# Antibody Fv variants against a Bacteroidales DUF4248 protein

A glutamate just short of the C terminus marked the site studied here, a surface of helices and loops on a DUF4248 domain-containing protein from Bacteroidales. The binder was an antibody Fv. All structures and outcomes were computational predictions, untested by experiment.

Target: MSDFKIHAYGLQELAMLYFPNSTPQSASNQLKKWMNKEKLLAKLEDAGYSTGQKILTPRQVRTITDHVGEP

Starting Fv: VH: EVQLVESGGVLVKPGGSLKLSCAASGFTFSDYSMSWVRQTPEKRLEWVATISRSGSFTYYTDDVKGRFTVSRDNARNNLFLQMSHLRSEDTGIYYCSRRGVSSSSTFWGRGTTLTVSS VL: DIQMTQSPTSLSVSVGETVTITCRISENIYNLLAWYQQKEGKSPQLLVYAASNLVDGVPSRFSGSGSGTQYSLKINSLQSEDFGNYYCQHSFQYPLTFGGGTKVEIK

Predicted structure:
């Protein structure tokens, strides 16, 4: 087993770490629902996130994982 | 080798206060969210609190809100649970745990026993 | 809060029998369900994560299955070291609730 590390991820790539038994589309959709929660979305926007991004910056990944926990 | 060692559990009278500690080693402590989970005398497991990597976010079960505070010292690899207004229902074994949301990275310490009794 | 209903509460079984423990959940948790084993005097140990992923070193007689709102832990050909308490837990959202537990004991 490997430790999770902060770096840039594809949105779908990160989603599959959280939801490994889901299809890529289902995993991405659920991660987007988590990201759209009011407190987290505001912090992500401050970190430069915009709807439609396919690649998340390390800062955006840190923001998500600090809020919801590490996969 | 990952280790989590809880301490501070004792007998306390109702209404009392107590601080539990958890010493972490064998991993980069500041990379993980940490939780407190307790086990009642009836063997039920109850999540108590979680703190994010940096300590910026804390989450508590409703039963303990306003009475318990989770904190961490990343420089010294310690997790803490400050408890006040203790009730008999708080009696149990308190475990420190490293949180993994969807992975096998979850790890539990050995626990420390708190008894709240007259 | 997500309600977790674990059944049965207890089982009295013999070595070699097959055991199934079920966890029913009040809403979809997207397979973010873990199973723990706790032997007498020990802390809980993770057996299964993400509903069906077996932790390295856990015997293959254990398996997790299910999706949505219903999940199961199965122990094929139960061994003497498998007696103890079993718990499900979701990690989908706070609060991170546990099932009520299942005691598996010798008949």
């Amino acid at each position: 087993m490997s430790d999770f590390k902060i770096h840039a991820y594809g949105l779908q790539e990160l989603a599959m770490l959280y939801f490994p038994n889901s299809t890529p589309q289902s995993a991405s959709n659920q991660l987007k629902k988590w990201m759209n929660k009011e407190k987290l979305l505001a912090k992500l926007e401050d970190a430069g996130y915009s709807t439609g991004q396919k690649i998340l910056t390390p800062r955006q990944v840190r923001t998500i994982t600090d809020h919801v926990g590490e996969p | 080798e990952v280790q989590l060692v809880e301490s501070g559990g004792v007998l306390v009278k109702p209404g009392g206060s107590l601080k539990l500690s958890c010493a972490a080693s064998g991993f980069t402590f500041s990379d993980y969210s940490m939780s407190w989970v307790r086990q009642t005398p009836e063997k039920r497991l109850e999540w108590v609190a979680t703190i994010s990597r940096s300590g910026s976010f804390t989450y508590y079960t409703d039963d303990v809100k306003g009475r318990f505070t989770v904190s961490r010292d990343n420089a010294r690899n310690n997790l803490f649970l400050q408890m006040s207004h203790l009730r008999s229902e708080d009696t149990g074994i308190y475990y420190c745990s490293r949180r993994g949301v969807s992975s096998s990275s979850t790890f539990w310490g050995r626990g420390t026993t708190l008894t709240v009794s007259s | 809060d997500i309600q977790m209903t674990q059944s049965p509460t207890s089982l009295s079984v013999s070595v070699g029998e097959t055991v199934t423990i079920t966890c029913r959940i009040s809403e979809n948790i997207y397979n973010l369900l873990a199973w723990y084993q706790q032997k007498e005097g020990k802390s809980p140990q993770l057996l299964v994560y993400a509903a069906s992923n077996l932790v390295d070193g856990v015997p293959s007689r254990f398996s997790g299955s299910g999706s949505g709102t219903q999940y199961s832990l199965k122990i094929n050909s139960l061994q003497s070291e498998d007696f103890g308490n079993y718990y499900c837990q979701h990690s989908f959202q706070y609060p991170l609730t546990f099932g009520g537990g299942t005691k598996v004991e010798i008949k």

Numbering ran sequentially along each chain. The prefixes H: and L: denote the binder's heavy and light chains, and unprefixed residues belong to the target. Each mutant was made from, and compared with, the parent sequence, meaning the best design up to that point.

## 1. H:S54R/H:S104Y/L:A50Y

Given H:S54R/H:S104Y/L:A50Y, the mutant was expected to bind far less well than the parent sequence. H:Ser54 in CDR-H2 had only grazed Asp66, as had H:Ser104 in CDR-H3 with Met1, while L:Ala50 in CDR-L2 lay against Pro20. Larger side chains may have crowded the interface, but no reliable pose emerged to implicate any one of them.

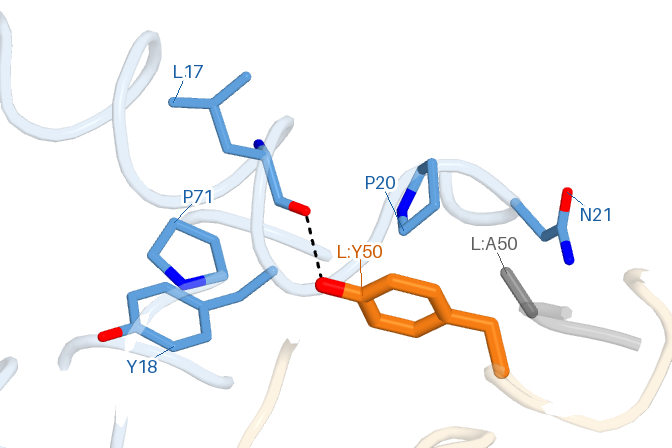
L:A50Y near Tyr18, Pro20 and Asn21, with the old side chain gray, the new one orange and target residues blue. These views use one predicted model apiece and draw its polar contacts as dashes; some don't hold up in repeat predictions, and the text doesn't count them.

## 2. H:S33N

In this model, H:S33N appeared to leave the binder worse at binding. H:Ser33 in CDR-H1 had hydrogen-bonded to Glu70 through both backbone and side chain. The mutant's placement was uncertain, but the longer amide probably could not reproduce the hydroxyl's geometry.

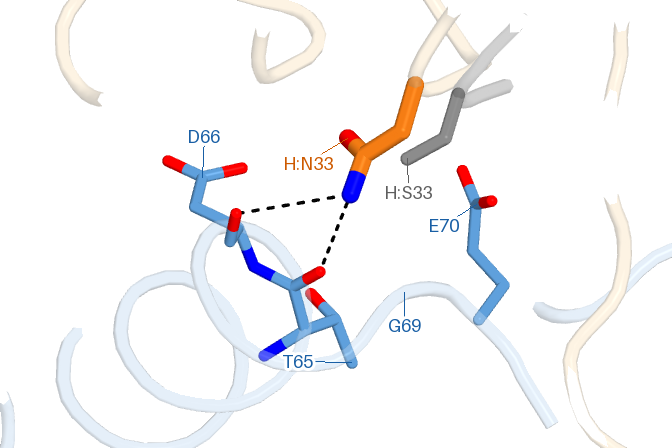
H:S33N with Thr65, Asp66, Gly69 and Glu70.

## 3. L:A50L

With L:A50L, predicted binding held steady. Leucine rested on Pro20 as alanine had. H:Tyr59 gained a hydrogen bond to His67, while those from H:Ser102 to Tyr18 and L:Asn53 to Asn21 disappeared. The extra hydrophobic bulk brought no net benefit, and alanine was retained.

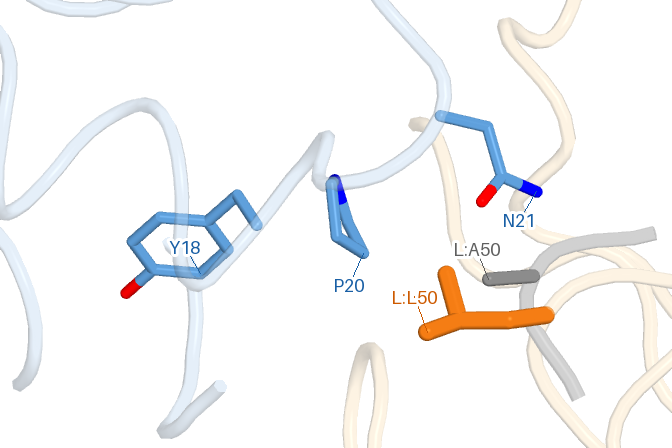
L:A50L with Tyr18, Pro20 and Asn21.

## 4. H:R53L

The computed effect of H:R53L on binding was a large reduction. H:Arg53 in CDR-H2 had formed a salt bridge with Glu70 and hydrogen bonds to Thr65 and the Arg62 backbone. Leucine offered neither charge nor side-chain donors, which plausibly explained why no dependable complex was obtained.

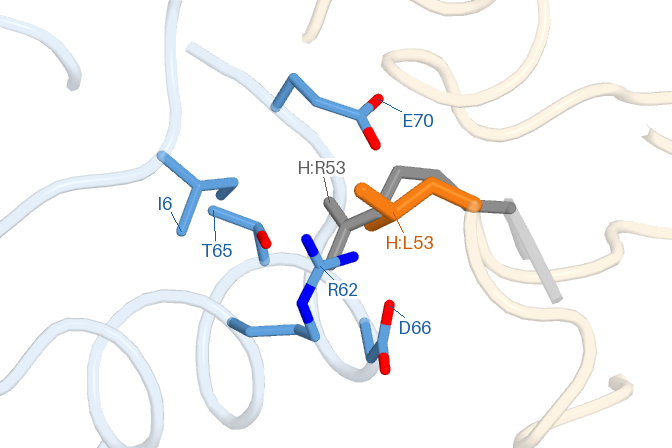
H:R53L with Arg62, Thr65, Asp66 and Glu70.

## 5. H:S33T/H:F57T/L:Y30F

Given H:S33T/H:F57T/L:Y30F, expected binding fell far short of the parent sequence. The mutations added a methyl group beside Glu70, removed the CDR-H2 ring lying against Lys43 and Asp66, and took the hydroxyl from the CDR-L1 ring contacting Phe19 and Gln30. With the pose unresolved, this mutant alone could not separate their effects.

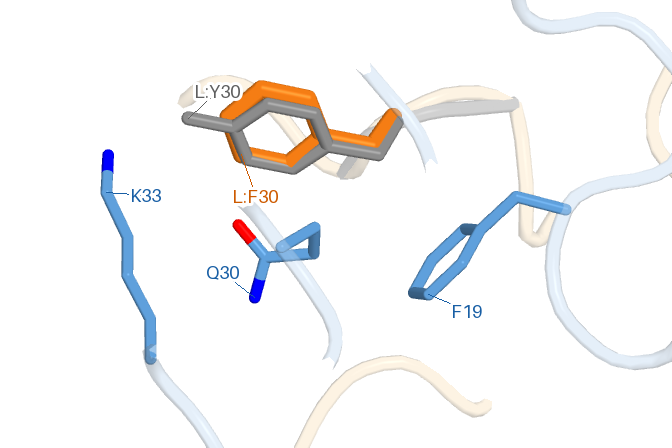
L:Y30F, overlaid on the parent pose, with Phe19, Gln30 and Lys33.

## 6. H:S33R

H:S33R appeared to leave the modelled binder much worse at binding, and no trustworthy pose was found. Although arginine could in principle pair with Glu70, it was probably too long for a position where serine already reached that residue.

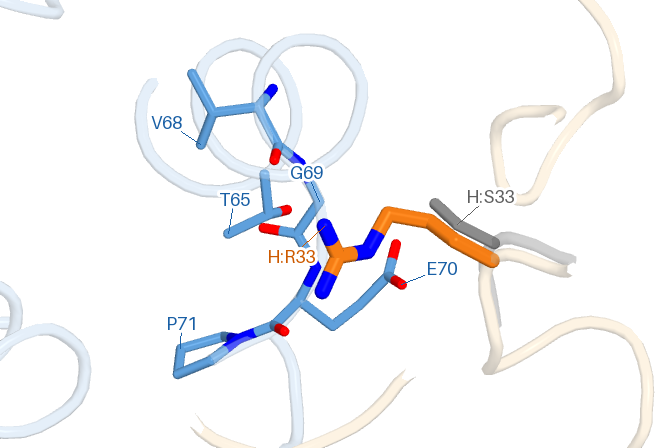
H:S33R, overlaid on the parent pose, with Thr65, Gly69 and Glu70.

## 7. H:Y59E

With H:Y59E, predicted binding weakened sharply. H:Tyr59 in CDR-H2 had hydrogen-bonded to the His67 backbone. The mutant could not be placed reliably, but glutamate lacked the ring and donor hydroxyl, and its charge may have been unwelcome near Asp66.

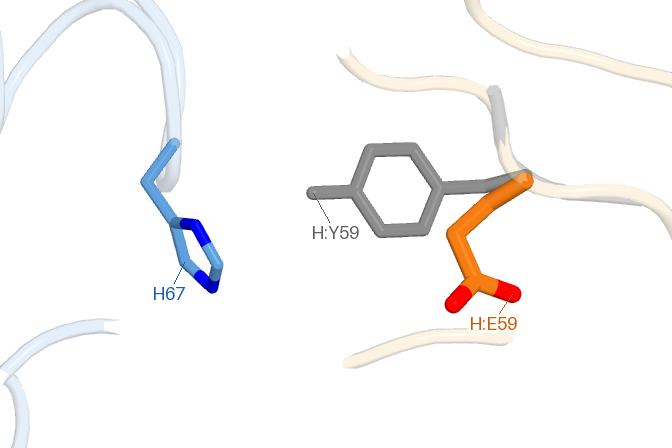
H:Y59E, overlaid on the parent pose, with His67.

## 8. L:A50N

The predicted effect of L:A50N on binding was neutral. Asparagine merely brushed Pro20 and Asn21. The hydrogen bonds shifted as they had with leucine, and L:Asn31 came against Asn21. The position seemed tolerant of medium-sized residues, polar or not, and alanine again stayed.

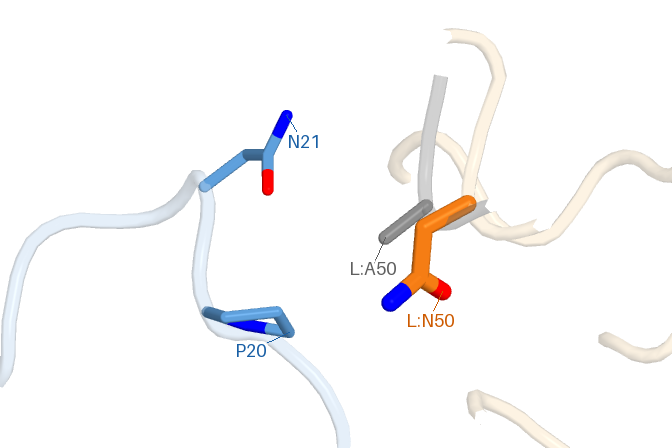
L:A50N with Pro20 and Asn21.

## 9. H:S33T

Given H:S33T alone, the mutant was expected to equal the parent sequence in binding. Threonine preserved the backbone and side-chain hydrogen bonds to Glu70. Set beside asparagine and arginine, this suggested a need for a short hydroxyl-bearing residue. Serine was kept.

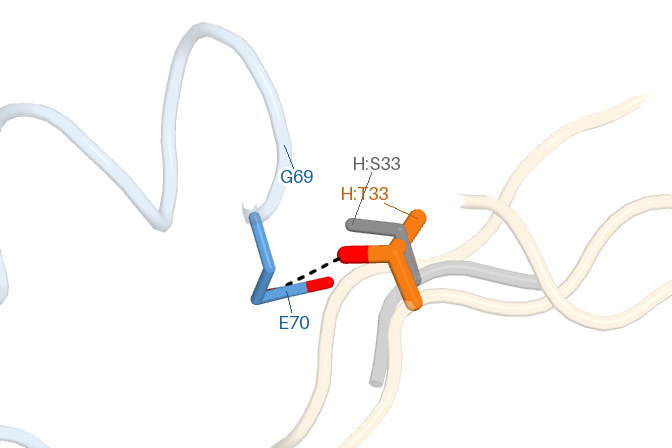
H:S33T with Gly69 and Glu70.

## 10. L:Y30F

In this model, L:Y30F appeared to leave the binder better at binding, and it entered the parent sequence. The ring still lay against Phe19 and Gln30, where the tyrosine hydroxyl had shown no hydrogen bond. H:Val101 and H:Ser102 gained backbone hydrogen bonds with Pro71, and L:Asn31 bonded to the Asn21 backbone, suggesting a closer overall fit. By elimination, the loss in mutant 5 pointed to H:F57T or to the combination.

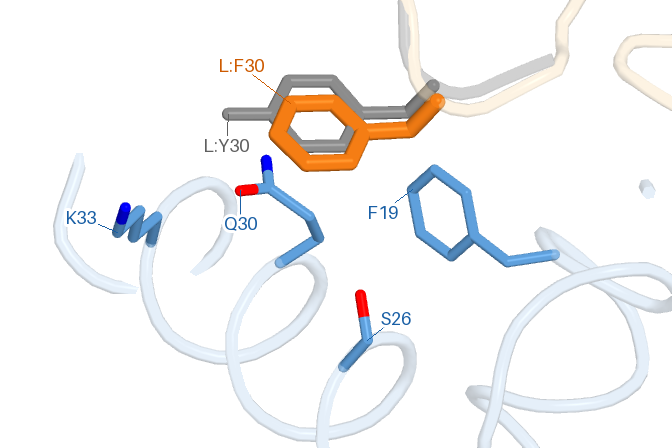
L:Y30F with Phe19, Ser26, Gln30 and Lys33.

## 11. H:S102V

With H:S102V, computed binding weakened greatly. H:Ser102 in CDR-H3 had hydrogen-bonded to the backbones of Leu17, Tyr18 and Pro71, whereas valine made only packing contacts with Tyr18 and Pro71. CDR-H2 picked up contacts with Lys39, while H:Tyr32 and H:Tyr59 lost their bonds to Asp3 and the His67 backbone. A branched group in place of the hydroxyl apparently shifted the Fv.

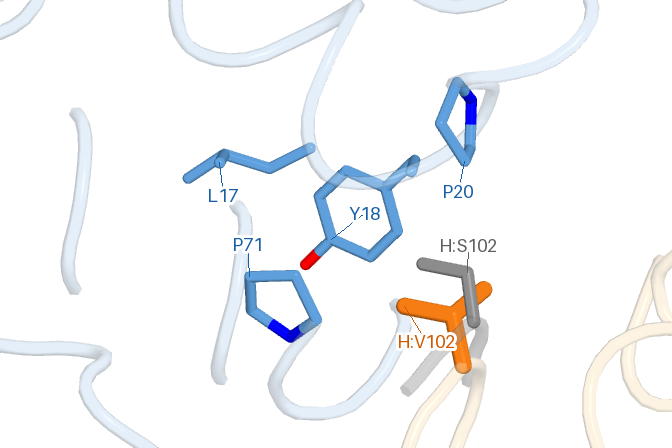
H:S102V with Leu17, Tyr18, Pro20 and Pro71.

## 12. H:S52F/H:R99W/L:L32Q

The effect of H:S52F/H:R99W/L:L32Q on predicted binding was a large reduction. The mutations put a ring where H:Ser52 skimmed Asp66, replaced the CDR-H3 arginine bonded to the Val68 backbone, and set an amide where L:Leu32 met Phe19 and Trp34. Crowding, a lost bond or poorer hydrophobic contact could each have contributed, and no credible pose distinguished them.

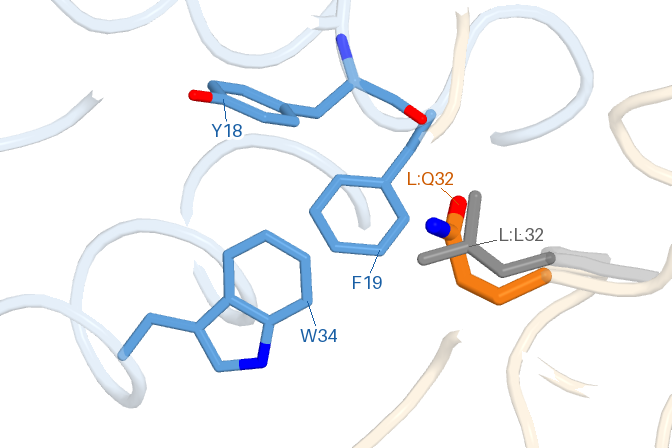
L:L32Q, overlaid on the parent pose, with Tyr18, Phe19 and Trp34.

## 13. H:S54G/H:Y59L/L:L32D

Given H:S54G/H:Y59L/L:L32D, the mutant was expected to bind far more weakly than the parent sequence. Glycine may have loosened CDR-H2 near Asp66, leucine could not replace the tyrosine's bond to His67, and aspartate brought charge to the aromatic patch of Phe19 and Trp34. The pose remained undetermined, as did each mutation's share.

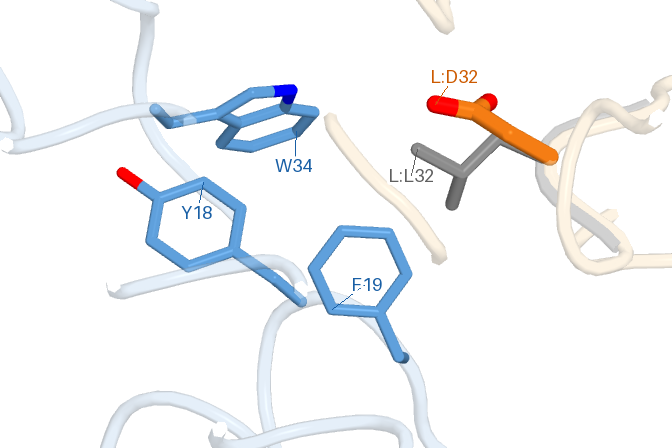
L:L32D, overlaid on the parent pose, with Tyr18, Phe19 and Trp34.

## 14. H:S102A

H:S102A appeared to leave the modelled binder worse at binding, though less severely than valine. Alanine still touched Tyr18, but the position's hydrogen bonds vanished, as did those from H:Val101 to Pro71 and L:Asn31 to Asn21. Since even a smaller residue incurred a loss, the hydroxyl itself probably mattered.

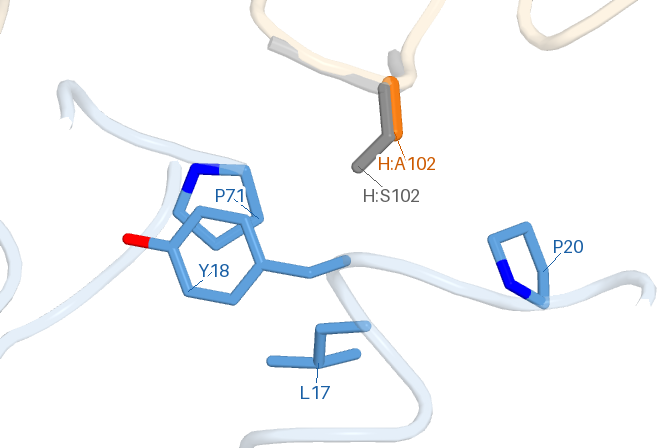
H:S102A with Leu17, Tyr18, Pro20 and Pro71.

## 15. H:F57I

With H:F57I, predicted binding improved, and the mutation was carried forward. Isoleucine kept the ring's contacts with Asp66 and His67 but no longer reached Lys43. H:Arg53 lost some packing and its bond to the Arg62 backbone, and lay close to that residue's like charge. These contacts did not explain the gain, although an aromatic ring was evidently dispensable.

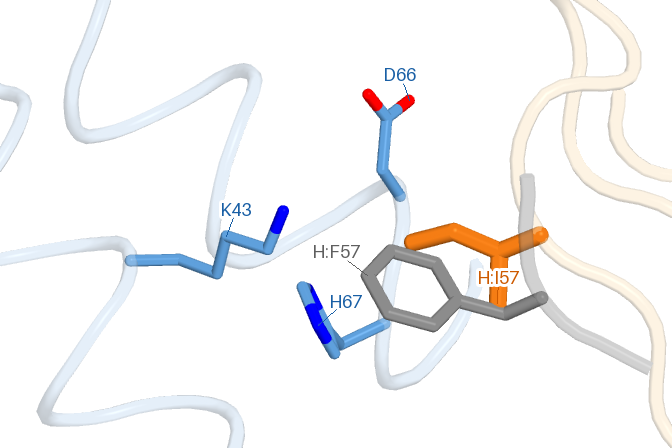
H:F57I with Lys43, Asp66 and His67.

## 16. H:I57V/H:G100L/H:S105H

The computed effect of H:I57V/H:G100L/H:S105H on binding was an improvement, making this the parent sequence. Valine maintained contact with Asp66 and His67. In CDR-H3, H:Leu100 settled against Glu70 and Pro71, which glycine had scarcely reached. H:Ser105 had lacked a stable partner, whereas histidine lay along Met1, Ser2 and Asp3, hydrogen-bonding to the Met1 backbone and Asp3. The added surface may have outweighed contacts lost by H:Val101 with Pro71 and H:Ser102 with Tyr18, but no mutation could be credited individually.

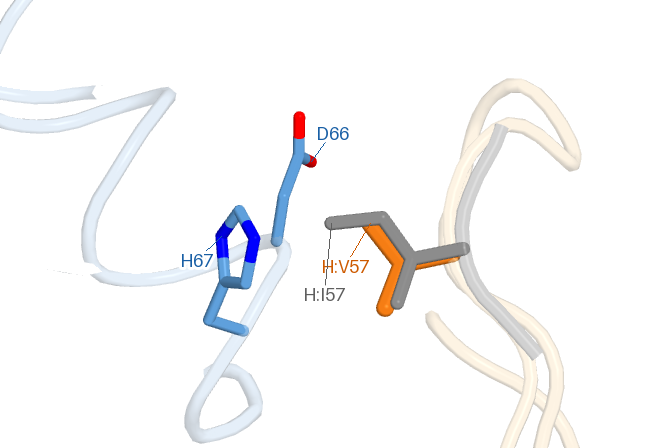
H:I57V with Asp66 and His67.

## 17. H:Y32H

Given H:Y32H, the mutant was expected to match the parent sequence in binding. Histidine in CDR-H1 kept tyrosine's hydrogen bond to Asp3 and added packing there. H:His105 lost its bonds to Met1 and Asp3, and H:Val101 replaced H:Leu100 against Pro71. Gains and losses seemingly cancelled, and tyrosine was retained.

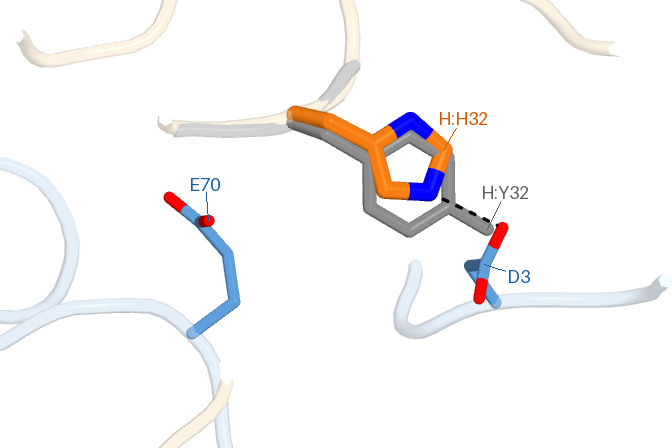
H:Y32H with Asp3 and Glu70.

## The final design and the target's preferences

Mutant 16 was the best overall. It differed from the start by H:F57V/H:G100L/H:S105H/L:Y30F and was predicted to bind far better, through a confidently modelled interface.

Final Fv: VH: EVQLVESGGVLVKPGGSLKLSCAASGFTFSDYSMSWVRQTPEKRLEWVATISRSGSVTYYTDDVKGRFTVSRDNARNNLFLQMSHLRSEDTGIYYCSRRLVSSSHTFWGRGTTLTVSS VL: DIQMTQSPTSLSVSVGETVTITCRISENIFNLLAWYQQKEGKSPQLLVYAASNLVDGVPSRFSGSGSGTQYSLKINSLQSEDFGNYYCQHSFQYPLTFGGGTKVEIK

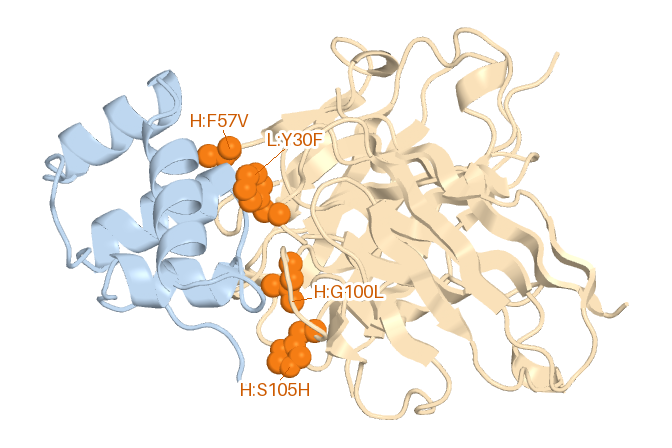
The final complex, with the target pale blue, the binder pale orange and side chains differing from the start as orange spheres.

The predictions favored a polar core around Glu70, with serine or threonine at H:33 and arginine at H:53. They also favored donors to the target's backbone: H:Ser102 at Leu17 and Tyr18, H:Tyr59 at His67 and, less certainly, H:Arg99 at Val68.

Around this core they favored hydrophobic contact, with phenylalanine at L:30 against Phe19 and Gln30, and a branched aliphatic residue at H:57 against Asp66 and His67. L:Leu32 and L:Phe92 covered Trp34, although neither was tested alone. H:Leu100 and H:His105, supported only jointly with H:Val57, extended contact to the target's two termini. Tyrosine or histidine at H:32 served Asp3, and L:50 accepted alanine, leucine or asparagine.

The predictions disfavored longer side chains at H:33, leucine at H:53, glutamate at H:59 and loss of the hydroxyl at H:102. Polar residues at L:32, threonine at H:57 and bulky residues at H:52, H:54 or H:104 remained suspect only as parts of unfavorable combinations.